The starting design was a 120-residue nanobody (VHH) directed at an NTF2-related export protein from flowering plants (Mesangiospermae). All structures and binding effects here were model predictions, and experiments might show otherwise.

Target sequence: MAETNKGRSEEEVARAFVNHYYHLFDNDRFSLFTLYSSTSLLTFEGQKIYGVEDIFNKLKQLPFDQCRHLISTVDSQPSSMAGGCGGILVFVSGSIQLHGEDHPLRFSQTFHLVPLPQGSFFVQNEMFRLNYG

Starting design: EVQLVESGGGVVQPGGSLRLSCAASGFTISDYALYWYRQAAGIERELIASILSPRFIDYVDSVKGRFTISRDNSENTMYLQMNSLRAEDTGLYYCAALRLLSFPGNRRYWGQGTLVTVSS

Backbone model:
């Protein structure tokens, strides 16, 4: 029997999302467009970027060609629901290996996943920070 | 059942034009990112054009200025207008669709392909 999101815990959804997001980022970055809406907000190293089109343009322009994300931690929790339920906060830490570089870049990243009536999620909020120390 | 059906392929001389159509059934194209790919013999399928939203359309460099992707939501159909065709444009052309605002991710839906041959 094929299962969708029915019966999944927020932890299961969050881990599946993390696997999906970084697989797309590293191998099919163009498909990241499908994860964001016109109301999404990305903060990238302090720069606020609004809406799917600008967010996607930012992600395409990153100098992370041929990169591989190595995930160290994934934490998640249900978000507090003003007007809705099933939101998920996700915190990720890990490293990014760039082609031709010996030392990976360390990073932290957060996502707020918001459910849609059709049973899917999208990224409402996201923050990304390289960690230097 | 979700289906994409390409049409409009054929044989054309260099410098000529063709218009490909991709008719969708079983879903509403406005909910999807839409793509054209091409595959030359012995080569992997390559993305050549995309329409991700009414205001976000992109092309690979080799077709910019010559090809125009568009869609007509009332006909549930996507188009590729190909002008100034060259021999290297020969190949099997596929349309594809991927649902917007989707996680867990949906598979990419593919058409069967329509053959374009550019030869004198």
């Amino acid at each position: 029997m094929a299962e969708t999101n029915k019966g999944r815990s927020e932890e299961e959804v969050a881990r599946a999302f993390v696997n999906h997001y970084y697989h797309l980022f590293d191998n099919d970055r163009f498909s990241l467009f499908t994860l964001y809406s016109s109301t999404s907000l990305l903060t990238f190293e302090g720069q606020k970027i609004y809406g799917v089109e600008d967010i996607f343009n930012k992600l395409k322009q990153l100098p992370f060609d041929q990169c591989r994300h190595l995930i160290s931690t994934v934490d998640s929790q249900p978000s507090s629901m003003a007007g809705g339920c099933g939101g998920i906060l996700v915190f990720v830490s890990g490293s990014i290996q760039l082609h031709g570089e010996d030392h990976p870049l360390r990073f932290s990243q957060t996502f707020h996943l918001v459910p849609l009536p059709q049973g899917s999620f999208f990224v409402q909020n996201e923050m990304f920070r390289l960690n230097y120390g | 059942e979700v289906q994409l059906v390409e049409s409009g392929g054929g044989v054309v001389q260099p410098g000529g034009s063709l218009r490909l159509s991709c008719a969708a059934s079983g879903f509403t194209i406005s909910d999807y990112a839409l793509y054209w790919y091409r595959q030359a013999a012995g080569i992997e399928r390559e993305l050549i054009a995309s329409i991700l939203s009414p205001r976000f359309i992109d092309y690979v460099d080799s077709v910019k200025g010559r090809f125009t992707i568009s869609r007509d939501n009332s006909e549930n159909t996507m188009y590729l207008q190909m002008n100034s065709l060259r021999a290297e444009d020969t190949g099997l052309y596929y349309c594809a669709a991927l649902r917007l605002l989707s996680f867990p991710g949906n598979r990419r839906y593919w058409g069967q392909g329509t053959l374009v041959t550019v030869s004198s």

Residues were numbered sequentially along each chain, without an antibody scheme. The binder's Tyr35, Leu47, Ser50 and Leu52 gathered around target Phe30. In CDR2, Leu52 and Phe56 lay against the target's Phe33 and Phe56, Ser53 hydrogen-bonded to target Glu53, and Asp58 formed a salt bridge with target Lys60. CDR3 ran past target Thr34, making backbone hydrogen bonds there and at target Phe121. It also placed Phe103 against a target helix and Arg108 beside target Asp28.

## Leu101→Ile

The CDR3 change Leu101→Ile was disfavored by the calculation, and the starting design remained the parent sequence. Leucine had contacted target Tyr36, Ser37 and Phe122, while its backbone hydrogen-bonded to target Thr34 and Ser120. The mutant could not be placed reliably. Isoleucine is similarly hydrophobic but branches nearer the backbone, so shape probably mattered.

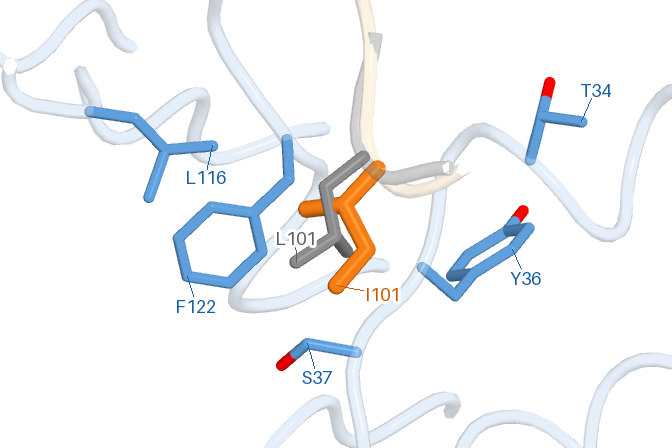
Leu101→Ile, with the old side chain in gray, the new one in orange, and target Thr34, Tyr36, Ser37, Leu116 and Phe122 in blue. Dashes in these pictures mark polar contacts in a single prediction; only those that persist from model to model count as bonds in the text.

## Phe56→Gln

In CDR2, Phe56→Gln gave a predicted gain and was carried into the parent sequence. The binder's phenylalanine had touched target Phe33, Glu53, Phe56 and Asn57. Glutamine no longer lay against Glu53, but it kept the aromatic neighbors and hydrogen-bonded to Asn57, and binder Ser53 gained contact with target Phe33. An amide may have suited this partly polar patch better than a ring.

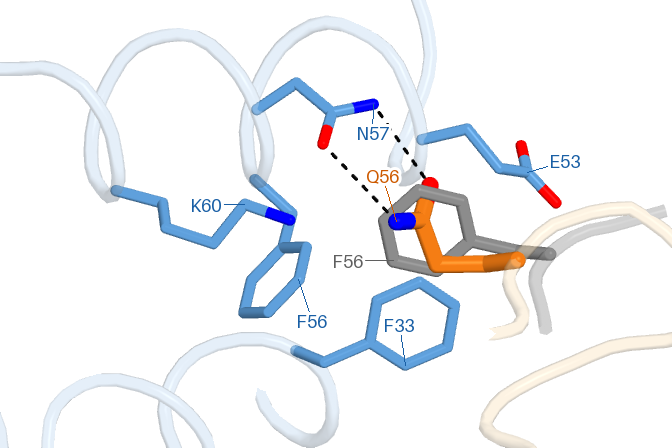
Binder Phe56→Gln beside target Phe33, Glu53, Phe56, Asn57 and Lys60.

## Leu101→Gly

Leu101→Gly produced a large predicted loss against the new parent sequence, and its binding mode was uncertain. Glycine removed the side chain that had met target Tyr36, Ser37 and Phe122, and may also have loosened the hydrogen-bonded backbone.

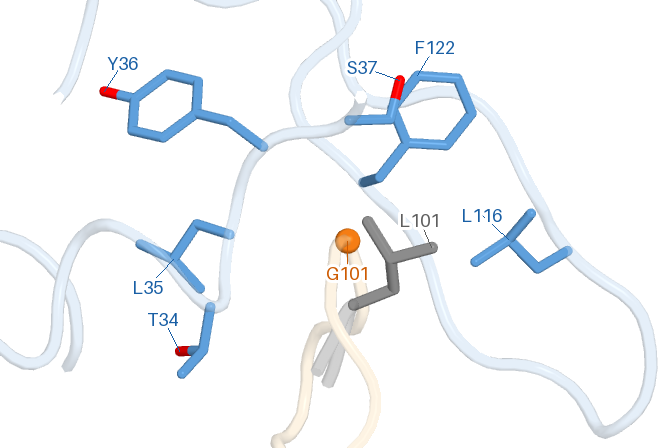
Leu101→Gly with target Thr34 through Ser37, Leu116 and Phe122.

## Arg55→Asn

The calculation disfavored Arg55→Asn in CDR2. In the parent sequence, arginine formed a salt bridge with target Glu53, whereas the shorter, neutral asparagine only grazed that residue. Loss of the charge pair was the likely cost.

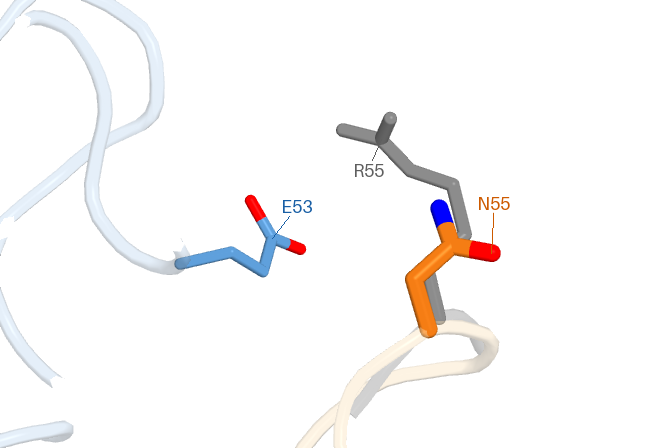
Arg55→Asn next to target Glu53.

## Asp58→Trp

A predicted loss followed Asp58→Trp. Tryptophan preserved the contact with target Phe30 but gave up the salt bridge to target Lys60. Binder Gln56 gained hydrogen bonds to target Glu53 and Lys60, and binder Arg55 settled against Glu53, but these additions apparently did not compensate.

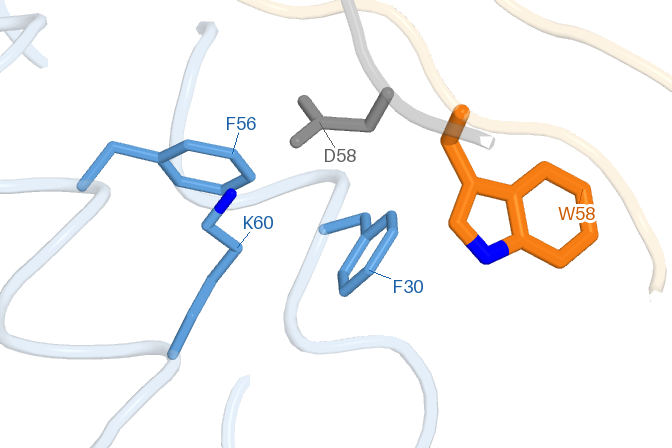
Asp58→Trp with target Phe30, Phe56 and Lys60.

## Leu101→Asn

Leu101→Asn was strongly disfavored by the calculation, which returned no dependable complex. Asparagine is close to leucine in size, but its polar amide was probably a poor partner for the rings of target Tyr36 and Phe122.

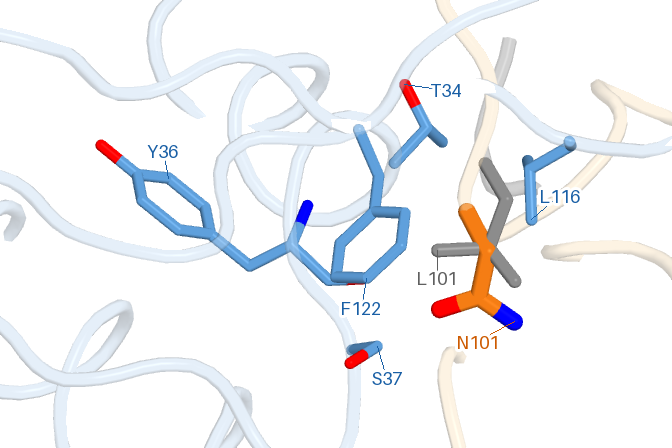
Leu101→Asn among target Thr34, Tyr36, Ser37, Leu116 and Phe122.

## Ser102→Gly

For Ser102→Gly in CDR3, the predicted loss was large. Serine had shared a backbone hydrogen bond with target Thr34, and the mutant's position was unresolved. Glycine can form the same bond, so that contact did not explain the result. Added loop flexibility was one possibility.

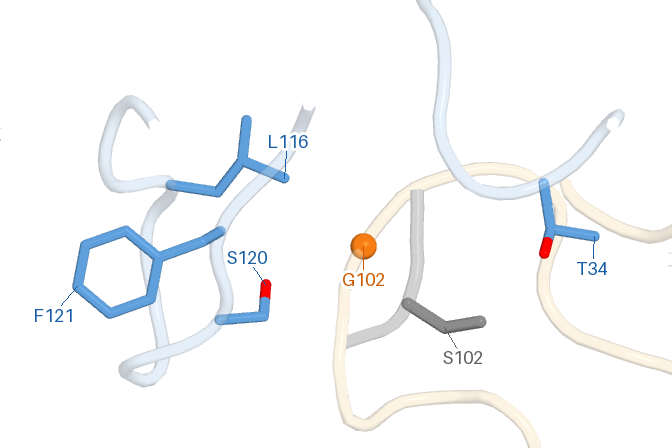
Ser102→Gly near target Thr34, Leu116, Ser120 and Phe121.

## Leu100→Asp

The calculation strongly disfavored Leu100→Asp and could not position the mutant with confidence. Leucine had rested on target Phe33 and Thr34. A carboxylate there would presumably have shed water without finding a compensating charge.

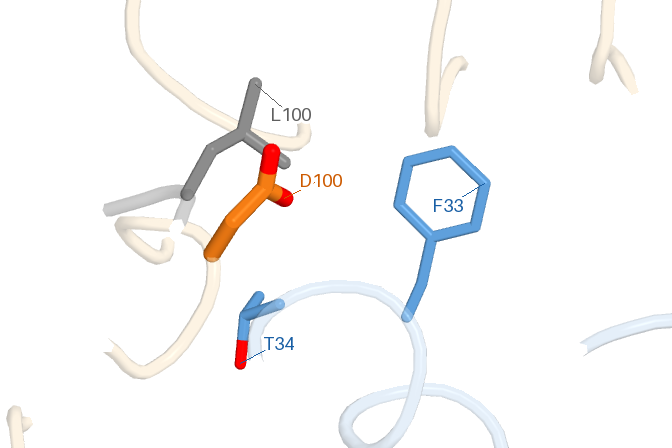
Leu100→Asp laid onto the earlier design's pose, with target Phe33 and Thr34.

## Leu52→Glu

Leu52→Glu in CDR2 brought a large predicted loss. Leucine had covered target Phe33 and Phe56, while the mutant had no well-defined interface. This aromatic surface was probably ill suited to a charged side chain.

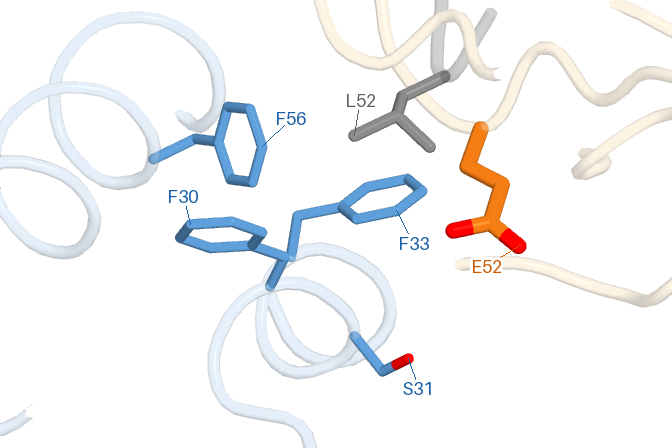
Leu52→Glu facing target Phe30, Ser31, Phe33 and Phe56.

## Arg55→Thr

Arg55→Thr was disfavored by the calculation. Threonine replaced the salt bridge to target Glu53 with a hydrogen bond. Together with the asparagine mutant, this suggested that a short polar group could not substitute for arginine's charge and reach.

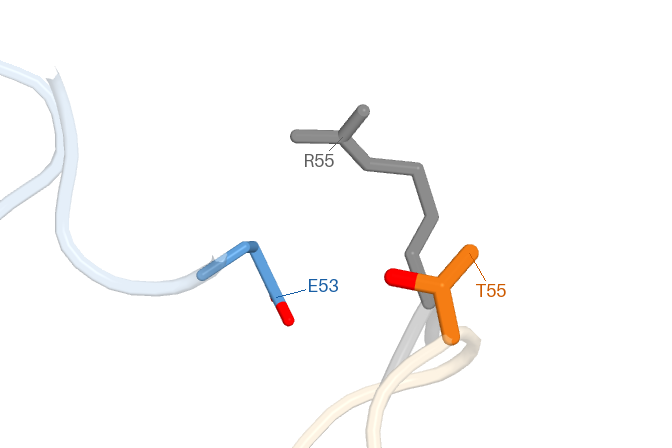
Arg55→Thr beside target Glu53.

## Arg99→Ser

The CDR3 mutant Arg99→Ser showed a large predicted loss and lacked a reliable placement. Arginine had only brushed target Thr34, so its contacts did not account for the outcome. It may instead have supported the shape of the loop.

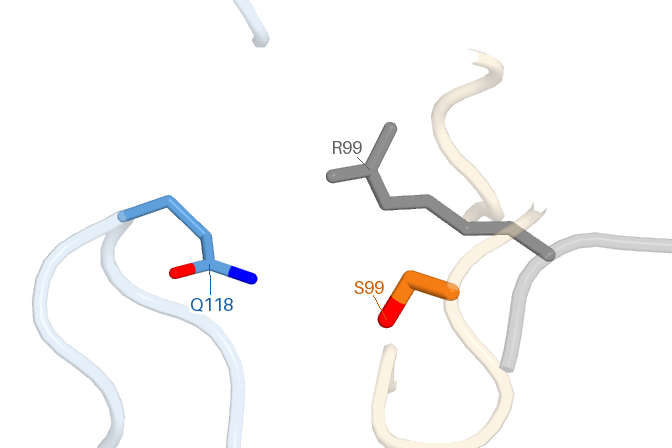
Arg99→Ser with target Gln118.

## Leu52→Gly

Leu52→Gly was heavily disfavored by the calculation, and its orientation on the target was unclear. Glycine left no side chain to meet target Phe33 and Phe56. Since it introduced no charge, lost hydrophobic contact was the simplest explanation shared with the glutamate mutant.

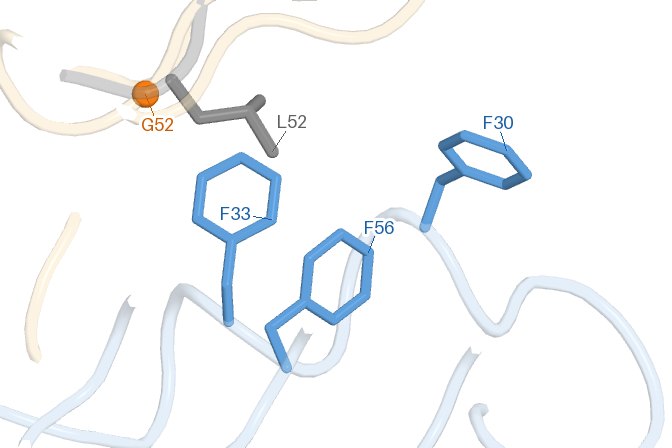
Leu52→Gly opposite target Phe30, Phe33 and Phe56.

## Phe103→Ser

A large predicted loss accompanied Phe103→Ser. The ring had lain against Ala16, Phe17 and His20 of a target helix, while the backbone hydrogen-bonded to target Phe121. No trustworthy arrangement emerged for the mutant, whose small, polar serine probably could not fill that space.

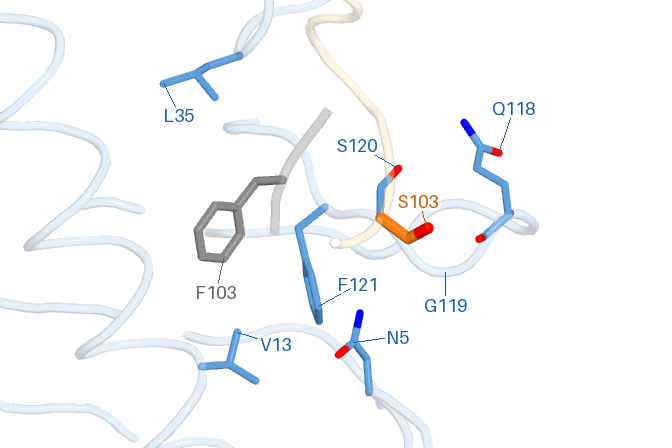
Phe103→Ser laid onto the earlier design's pose, with target Asn5, Val13, Leu35 and Gln118 through Phe121.

## Phe103→Leu

The calculation strongly disfavored Phe103→Leu, and the mutant's contacts could not be assigned. Hydrophobicity alone therefore seemed insufficient beside target Ala16, Phe17 and His20. The size or flat aromatic face of phenylalanine may have been needed.

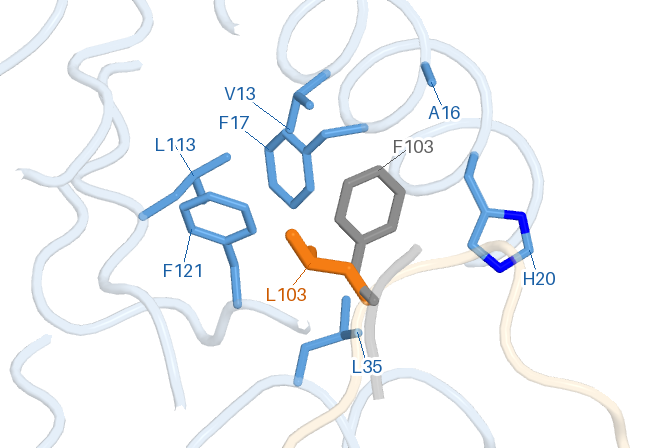
Phe103→Leu among target residues including Ala16, Phe17, His20 and Phe121.

## Leu101→Val

Leu101→Val resulted in a large predicted loss, with no convincing bound structure. Valine branches near the backbone like isoleucine but is shorter, and probably could not reproduce leucine's contacts with target Tyr36, Ser37 and Phe122. The changes at this position together pointed to a need for length, shape and nonpolar character.

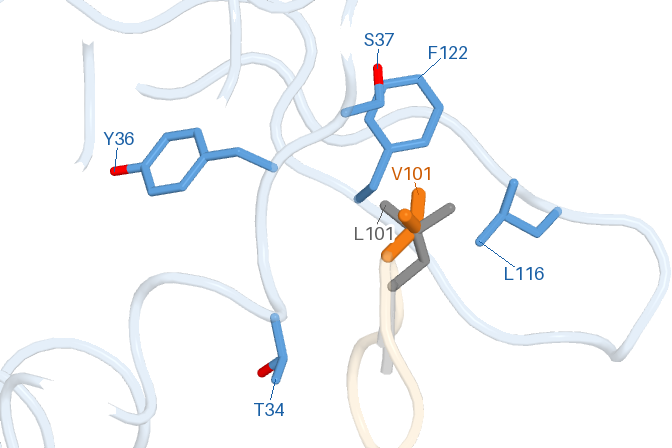
Leu101→Val with target Thr34, Tyr36, Ser37, Leu116 and Phe122.

## Gly105→Asn

Gly105→Asn in CDR3 gave a large predicted gain and joined Gln56 in the parent sequence. Neither glycine nor asparagine made steady contact with the target. However, the binder's neighboring Asn106 now lay against target His20 and hydrogen-bonded to it, while the backbone bond between binder Ser102 and target Thr34 disappeared. The benefit was probably indirect, arising from a shift in loop conformation.

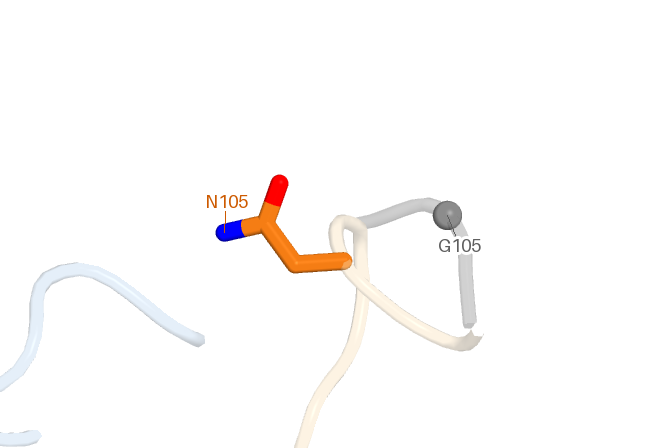
Gly105→Asn, with no target residue close enough to be drawn.

## Arg108→Leu

Arg108→Leu in CDR3 was strongly disfavored by the calculation relative to the updated parent sequence. Arginine had formed a salt bridge with target Asp28 and a hydrogen bond with target Ser31. A leucine side chain can make neither, which plausibly explained why the mutant found no secure placement.

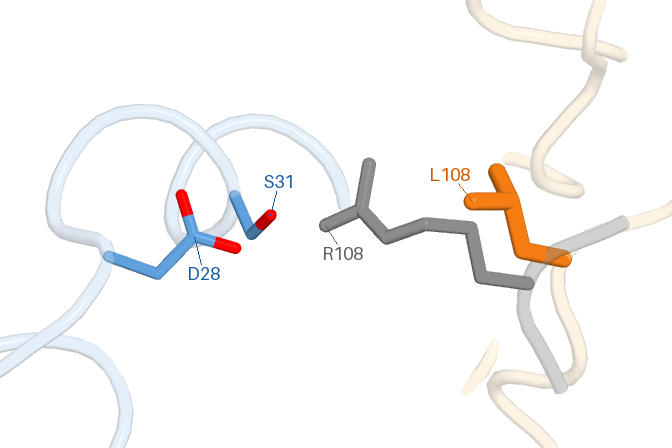
Arg108→Leu beside target Asp28 and Ser31.

## Final design

The best design carried Phe56→Gln and Gly105→Asn. It showed a large predicted gain over the start and had a confidently modelled interface.

Final sequence: EVQLVESGGGVVQPGGSLRLSCAASGFTISDYALYWYRQAAGIERELIASILSPRQIDYVDSVKGRFTISRDNSENTMYLQMNSLRAEDTGLYYCAALRLLSFPNNRRYWGQGTLVTVSS

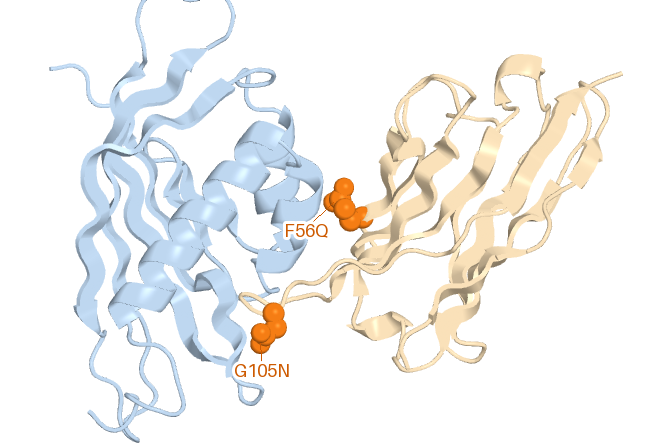
The final complex, with the target in pale blue, the binder in pale orange, and the side chains from Phe56→Gln and Gly105→Asn as orange spheres.

Against this target, the predictions favored closely fitted hydrophobic side chains: binder Leu52 on target Phe33 and Phe56, Leu100 on target Phe33 and Thr34, Leu101 by target Tyr36 and Phe122, and Phe103 against target Ala16, Phe17 and His20. The backbones of Leu101 and Phe103 also tied CDR3 to the target. Around these contacts, the predictions favored complementary charges, with binder Arg55, Asp58 and Arg108 facing target Glu53, Lys60 and Asp28, respectively, and a hydrogen-bonding glutamine at binder position 56. Arg99, Ser102 and Asn105 were preferred in CDR3, possibly for loop shape. The changes to avoid, by these calculations, were shrinking or reshaping the hydrophobic anchors, making them polar, removing the paired charges, and putting glycine at binder positions 52, 101 or 102.